# Antibody Fv substitutions against a Marinoscillum DUF1987 protein

A glutamate met by basic side chains from both antibody chains marks the site on this target, a DUF1987 domain-containing protein from Marinoscillum sp. It lies in a strongly acidic helix flanked by loops and strands. All structures here are predictions, and all effects on binding are inferred from their scores rather than measured.

Target sequence: MVDFQIEATLNSPLIRLESDAGRILIQGRSTPESSIGIYFPVIEKVKKLFANVPRIDVTISLLYFNTSSSKCLFDLFKELKRLERRGAELSVHWYYEHDDEDMLETGEDYADILDLPFHFHPLIQMDNDSTPIAC

Starting Fv: VH: DVQLQESGPSLVKPSQTLSLTCSVTGDSVTSGRWSWIRKFPGNRLEYMGYVNAFGITYYNPSLKSRISITRDTSKNQYYLDLNSVTTEDTATYYCANTRNGYWGQGTLVTVSA VL: DIVLTQSPATLSVTPGNSVSLSCRASQSVELRLHWYQQKSHESPRLLIKFVSKSLSGIPSRFSGSGSGTDFTLSINSVETEDFGMYFCQQRQTRPPTFGGGTKLEIK

Here is the predicted structure of the unmutated complex.
Amino acid sequence: MVDFQIEATLNSPLIRLESDAGRILIQGRSTPESSIGIYFPVIEKVKKLFANVPRIDVTISLLYFNTSSSKCLFDLFKELKRLERRGAELSVHWYYEHDDEDMLETGEDYADILDLPFHFHPLIQMDNDSTPIAC
Amino acid sequence: DVQLQESGPSLVKPSQTLSLTCSVTGDSVTSGRWSWIRKFPGNRLEYMGYVNAFGITYYNPSLKSRISITRDTSKNQYYLDLNSVTTEDTATYYCANTRNGYWGQGTLVTVSA
Amino acid sequence: DIVLTQSPATLSVTPGNSVSLSCRASQSVELRLHWYQQKSHESPRLLIKFVSKSLSGIPSRFSGSGSGTDFTLSINSVETEDFGMYFCQQRQTRPPTFGGGTKLEIK
Repeated sequence: MVDFQIEATLNSPLIRLESDAGRILIQGRSTPESSIGIYFPVIEKVKKLFANVPRIDVTISLLYFNTSSSKCLFDLFKELKRLERRGAELSVHWYYEHDDEDMLETGEDYADILDLPFHFHPLIQMDNDSTPIAC
Repeated sequence: DVQLQESGPSLVKPSQTLSLTCSVTGDSVTSGRWSWIRKFPGNRLEYMGYVNAFGITYYNPSLKSRISITRDTSKNQYYLDLNSVTTEDTATYYCANTRNGYWGQGTLVTVSA
Repeated sequence: DIVLTQSPATLSVTPGNSVSLSCRASQSVELRLHWYQQKSHESPRLLIKFVSKSLSGIPSRFSGSGSGTDFTLSINSVETEDFGMYFCQQRQTRPPTFGGGTKLEIK
């Protein structure tokens, strides 16, 4: 059951919250004019909807995000860390193009700063017939 | 357009602290990971550590008790301090931002009595 | 630490011939394997990242292949400017580690 969803646009990601399943999905591109306008409501919903969820699986599959989105994502992960400290089992699945070092390093930096269990999934070489699973 | 330049002494006595500066132009030390890497005589390369965009450091465990990496964002510089050096620390020291292949020219530091 | 073993240690070649340089990892590094060139008195130069992605400005005669634990740098029709040291590096597991290098020299 989807509790909350923001539809993707050219400049903003799909964001889906499923508290019954313990799932959070952020997918697409994140270069909105107002990152706070998109992410603040998401963070507030996570605080309320996931407060008693015993296991939270987060999937981050962003092809790109700007600096303001990076700050908002950090605030989201801070909230997830608070939930983990309260007893939730947290897993973060971070997808990145295999040759995108900036995306990989950003995820590693978030994991180190917050001491969160990140799992890194390269979207590998495609070219002709093979299209990465970015969805 | 990104340039890195190491500076510091070329000779350090055993038991002293080796201190180096990396001056960065064309990018900010608050963006990405800024590393120190050294090359020993005989062509062995060793990754020493980095400071990241958040100011958080990573150190190679082989150096953990002796190494410190810091930065000064107002000067756009970052620094290496390596304590209690021995002759085994004689090497060419590089500062680097490895994600795009940017390396300084390197500075040879000899540890000798 | 992940150990990278490069072979051969030295490779003598006549300009115009093609060569392959080997790098083997002590455990899987998936695709997080990179190649550097270092000429005398110069800094290392990143040639190829993530096994096979050449950086801008790298001659097309350089190519990389492999996955997991076995990797190859190929130089098709070696030119005189290619002589020097070649290092592989893994970034799968911290600390990043380098291979011991292959010296490419004129025959």

HC and LC mark heavy- and light-chain residues, numbered sequentially along each chain; unprefixed residues belong to the target. Initially, HC R99, LC K49 and LC R91 surround that glutamate, E101, while HC F54 and HC I56 rest against I113. Each mutant is compared with the parent sequence, the best design up to that point.

## HC Y58H

HC Y58H is a predicted gain and becomes the parent sequence. Neither tyrosine nor histidine at this CDR-H2 position holds a steady target contact. HC F54 newly reaches F74, but any benefit from the histidine appears indirect.

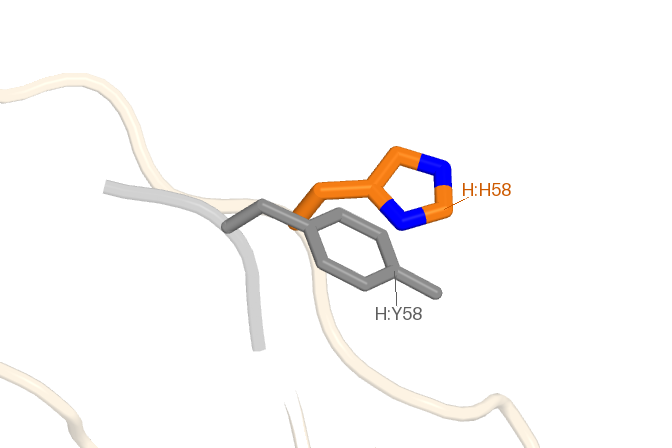
HC Y58H, with no target residue close enough to draw; close-ups show old side chains in gray, new ones in orange and target residues in blue. Throughout, dashed lines are the polar contacts of just the one model drawn; only those that persist from model to model count as bonds in the text.

## HC R99Q

HC R99Q scores below the parent sequence. The CDR-H3 arginine lies against E101 and forms salt bridges with D102 and E105, whereas glutamine only grazes D102. The pose shifts, and LC K49 loses E101. A neutral amide probably compensates these clustered carboxylates poorly.

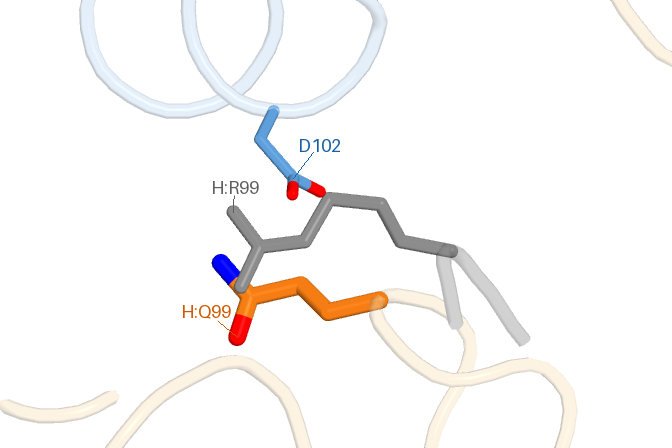
HC R99Q with target D102, the old binder superposed on the new pose.

## HC F54Y and LC F50R

Combining HC F54Y with LC F50R causes a large predicted loss. In the parent sequence, HC F54 packs against F74, D109, Y110 and I113, and LC F50 in CDR-L2 covers D99 and E101. The mutant cannot be placed reliably, so the contacts do not show which substitution is responsible.

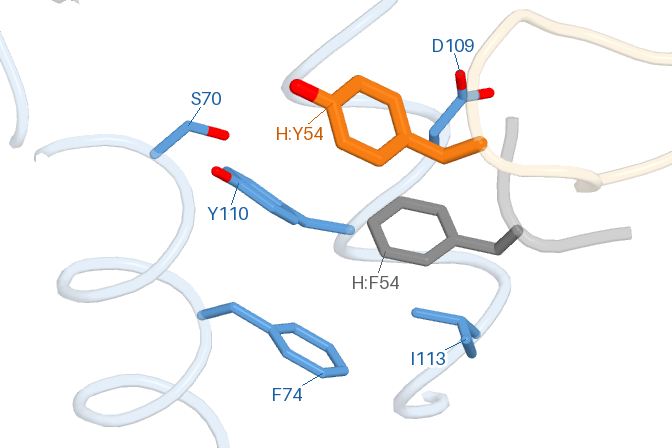
HC F54Y, superposed on the earlier pose, with target F74, D109, Y110 and I113.

## HC F54Y and HC R99Y

The HC F54Y, HC R99Y mutant is far inferior by the score. It also lacks a dependable pose. Tyrosine cannot reproduce the salt bridges of HC R99, a plausible cost, although the added hydroxyl at HC 54 may contribute.

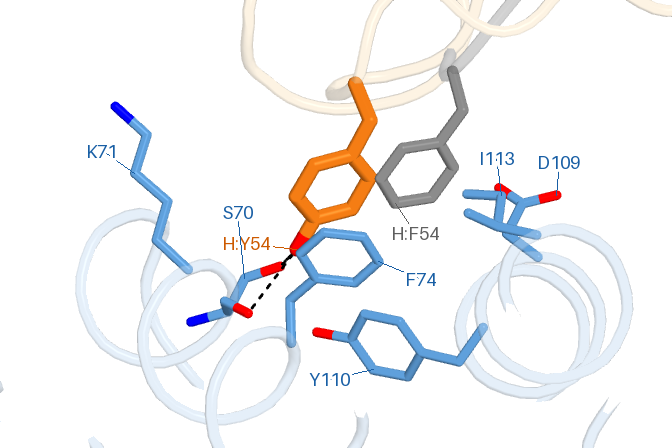
HC F54Y with target S70, K71, F74, D109, Y110 and I113.

## HC N52H and HC F54G

With HC N52H and HC F54G, the Fv is expected to be a much weaker binder. The pair replaces the CDR-H2 asparagine that hydrogen-bonds to D109 and removes the nearby aromatic ring. No trustworthy pose emerges, and the effects cannot be separated.

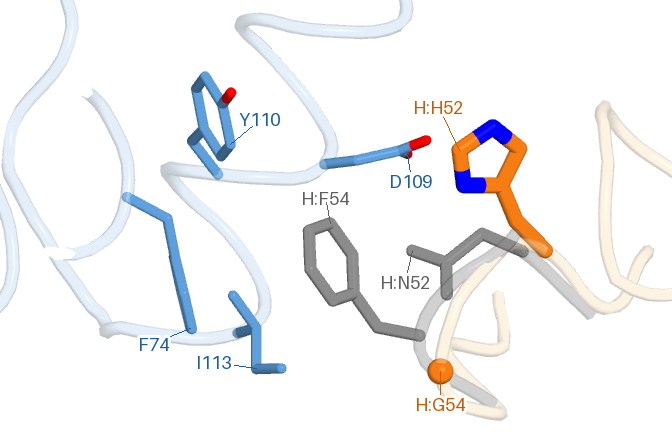
HC N52H and HC F54G, superposed on the earlier pose, with target F74, D109, Y110 and I113.

## HC F54L

HC F54L alone is a predicted loss. Leucine contacts K71 instead of the patch around F74, Y110 and I113. As the pose shifts, HC Y50 gains a hydrogen bond to D109, but HC R99 loses its salt bridge to E105. The broad ring may support the parent's pose better than a smaller, branched side chain.

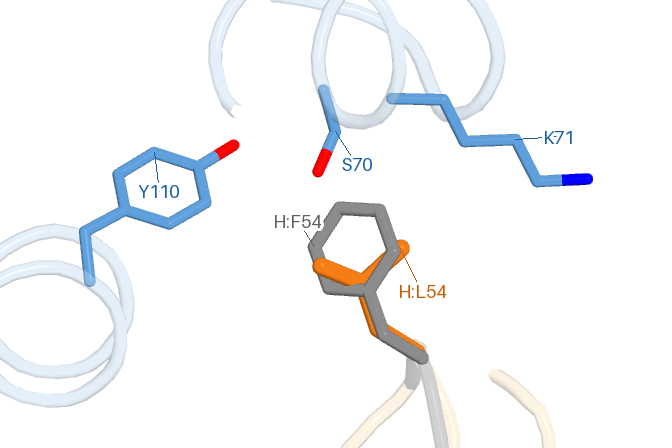
HC F54L with target S70, K71 and Y110, the old binder superposed on the new pose.

## HC F54Y and LC V51I

HC F54Y paired with LC V51I is inferior by the score. Tyrosine keeps D109 and I113 but loses F74 and Y110, perhaps because its hydroxyl suits that aromatic patch poorly. LC 51, in CDR-L2, has no steady contact in either form, though an indirect effect remains possible.

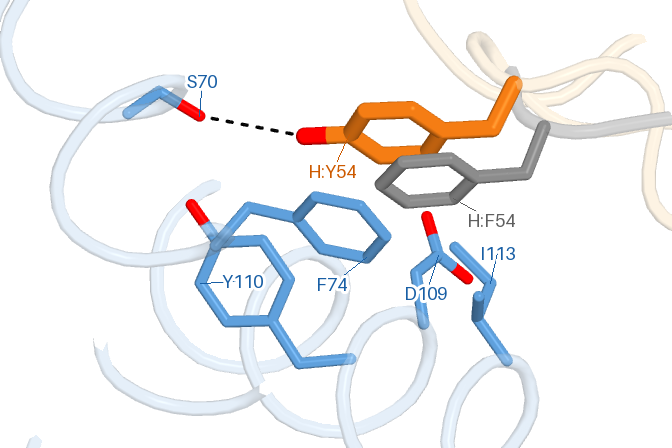
HC F54Y with target F74, D109, Y110 and I113.

## HC N52Q and HC H58Y

The HC N52Q, HC H58Y mutant scores above the parent sequence and replaces it. The longer glutamine gives up the hydrogen bond to D109, which both new residues only brush. The pose shifts: HC R33 in CDR-H1 trades E108 for the side chain and backbone of D102, and HC F54 leaves D109 and I113. The gain may reflect this rearrangement more than either new side chain.

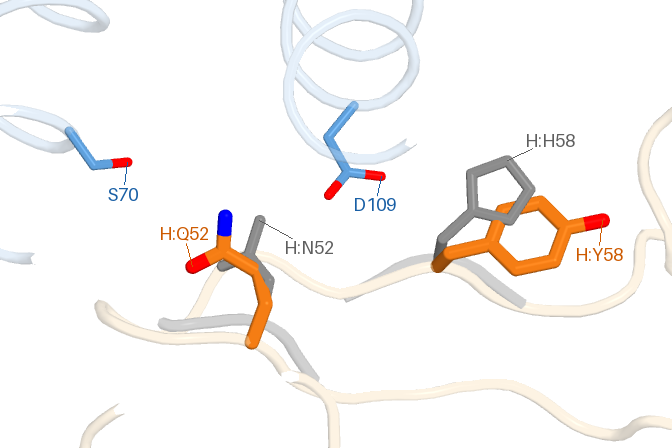
HC N52Q and HC H58Y with target S70 and D109, the old binder superposed on the new pose.

## HC F54L in the HC Q52 background

HC F54L now scores about level with the parent sequence and is not retained. Phenylalanine here contacts S70, K71, F74 and Y110; leucine keeps only S70 and K71. Since the same substitution was a predicted loss earlier, the ring's value seems to depend on the pose.

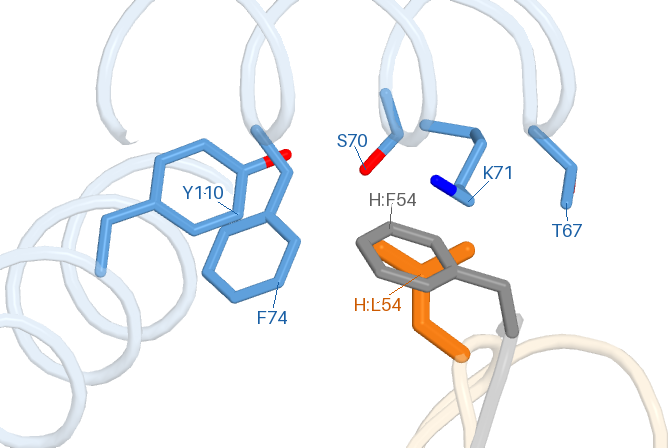
HC F54L with target S70, K71, F74 and Y110.

## LC R91E

LC R91E is expected to give a weaker binder. The CDR-L3 arginine forms salt bridges with E101 and E105, while glutamate puts a like charge beside E101. Repulsion and lost pairing probably drive the accompanying shift, in which HC R33 leaves D102 for E108.

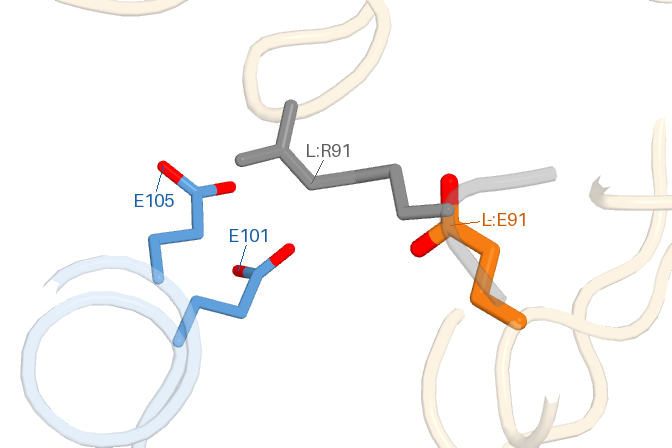
LC R91E with target E101 and E105.

## HC A53Y

HC A53Y is superior by the score and is carried forward. Alanine at this CDR-H2 position scarcely reaches T67. Tyrosine packs against T67 and D102 and hydrogen-bonds to D102. A long side chain with a polar tip appears to fill unused space while satisfying the acidic surface.

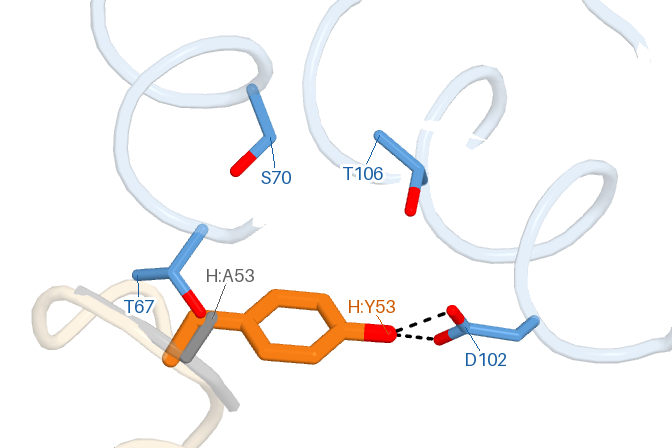
HC A53Y with target T67, S70, D102 and T106.

## HC R99K and LC R91Y

Together, HC R99K and LC R91Y produce a predicted loss. Lysine preserves the packing of HC 99 against D102. Tyrosine at LC 91 still touches E101 but forfeits the salt bridges to E101 and E105. That lost charge is the likelier cause, although neither substitution is isolated.

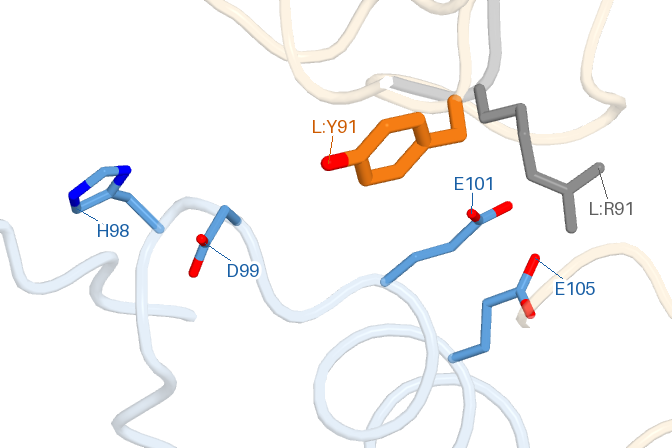
LC R91Y with target H98, D99, E101 and E105.

## HC Y53P and HC F54E

The HC Y53P, HC F54E mutant scores far below the parent sequence. It adopts a different pose, with proline skimming Y96 and H98 and glutamate against H98 and I124. The former contacts of both positions, including the hydrogen bond to D102, disappear. Proline may distort CDR-H2, and an added carboxylate probably suits the acidic helix poorly.

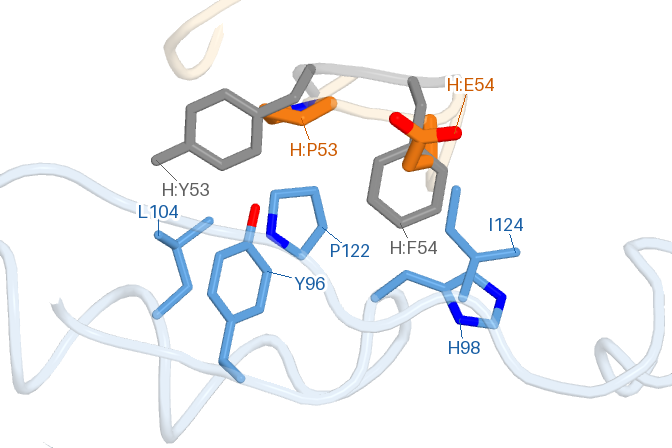
HC Y53P and HC F54E with target Y96, H98 and I124, the old binder superposed on the new pose.

## HC T30H and HC R33Y

HC T30H with HC R33Y, both in CDR-H1, is far inferior by the score. HC 30 loses a backbone hydrogen bond to T67. Tyrosine at HC 33 packs against D102 and E105 and hydrogen-bonds to T106, but cannot replace the arginine's salt bridges to D102, E105 and D109. Neutral contacts seem a poor exchange for charge here, though HC T30H may share the cost.

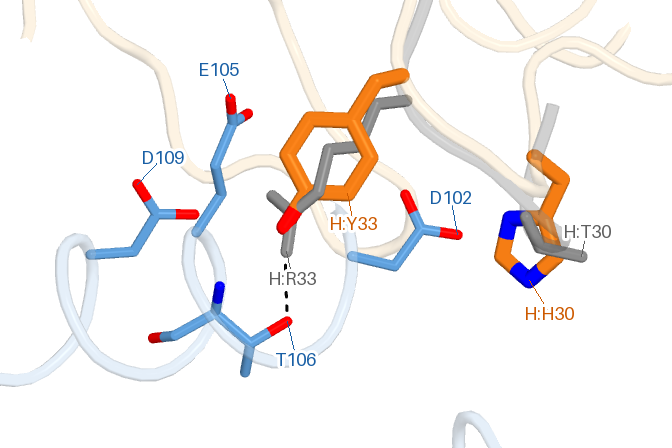
HC T30H and HC R33Y with target D102, E105, T106 and D109.

## HC Q52N and LC R32Q

Introducing HC Q52N and LC R32Q yields a predicted gain, and both enter the parent sequence. The restored asparagine again hydrogen-bonds to D109. In CDR-L1, glutamine gives up Y96, keeps the hydrogen bond to the H98 backbone and packs against H98 and P122. The pose shifts, moving HC R33 from D102 to E108 and bringing LC E30 onto P122. A shorter, neutral side chain may suit this less acidic edge, but the credit cannot be divided.

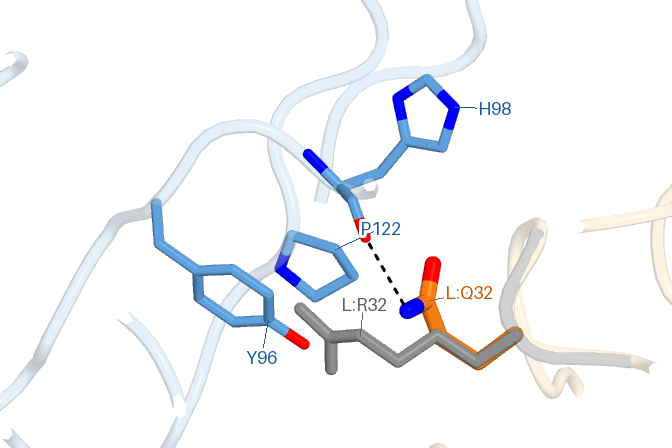
LC R32Q with target Y96, H98 and P122, the old binder superposed on the new pose.

## LC L31S and LC Q92K

The LC L31S, LC Q92K mutant is expected to be a weaker binder. In the parent sequence, leucine in CDR-L1 rests on H98 and I124, and glutamine in CDR-L3 on P122. Neither replacement keeps a steady contact, suggesting that this edge rewards close packing over added polarity or charge.

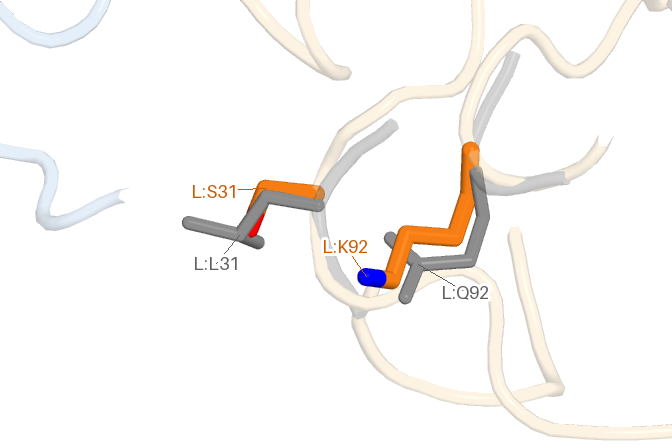
LC L31S and LC Q92K, the old binder superposed on the new pose, with no target residue close enough to draw.

## HC R99K and LC R94T

HC R99K combined with LC R94T is a large predicted loss. Lysine keeps the salt bridges to D102 and E105 but not to E101. Threonine, short and neutral, abandons those made by the CDR-L3 arginine with E108 and D112. This probably matters more, although the substitutions are not tested separately.

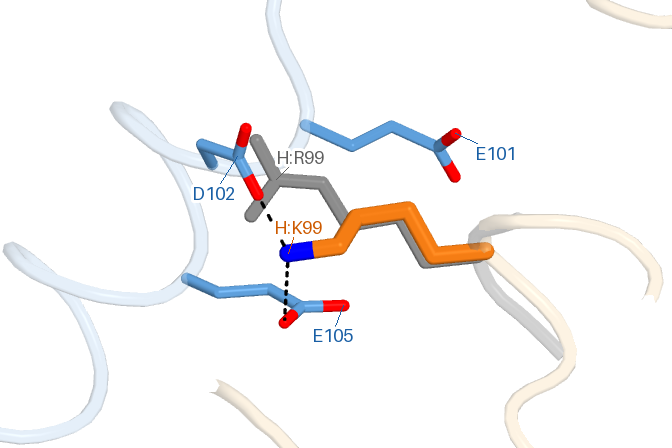
HC R99K with target E101, D102 and E105, the old binder superposed on the new pose.

## Resulting design and target preferences

The best design is the parent sequence established by HC Q52N and LC R32Q. It scores far above the start, with a confidently predicted interface. Because HC 52 and HC 58 have reverted, it differs only by HC A53Y and LC R32Q.

Final Fv: VH: DVQLQESGPSLVKPSQTLSLTCSVTGDSVTSGRWSWIRKFPGNRLEYMGYVNYFGITYYNPSLKSRISITRDTSKNQYYLDLNSVTTEDTATYYCANTRNGYWGQGTLVTVSA VL: DIVLTQSPATLSVTPGNSVSLSCRASQSVELQLHWYQQKSHESPRLLIKFVSKSLSGIPSRFSGSGSGTDFTLSINSVETEDFGMYFCQQRQTRPPTFGGGTKLEIK

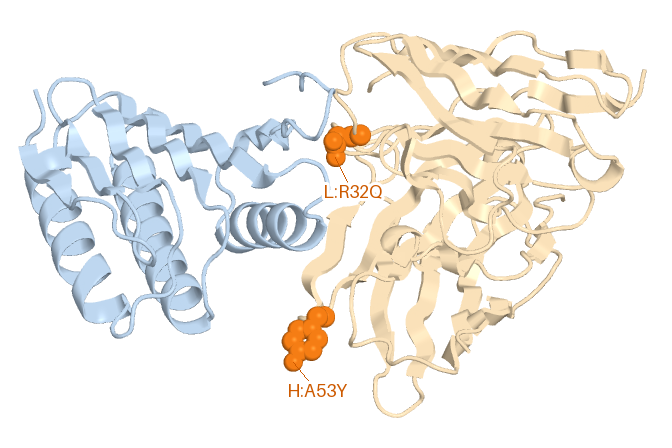
The final complex, with the target in pale blue, the binder in pale orange and side chains that differ from the start as orange spheres.

The predictions favor long, positively charged side chains along the acidic helix. HC R33 pairs with E105, E108 and D109; HC R99 with E101, D102 and E105; LC R91 with E108; and LC R94 with E108 and D112. Framework residue LC K49 adds a salt bridge to E101, and LC K53 one to D99, while the amide of HC N52 hydrogen-bonds to D109.

At the margins, the models favor packing: HC I56 against I113, LC F50 over H98, D99 and E101, LC L31 against H98 and I124, and the neutral amides of LC Q32 and LC Q92 against P122. Tyrosine is favored over alanine at HC 53, and no replacement improves on HC F54, although neither holds a steady contact in the final pose.

The predictions argue against neutralizing the helix-facing arginines, placing a carboxylate beside E101, or stripping bulk from CDR-H2 and the LC contact with I124.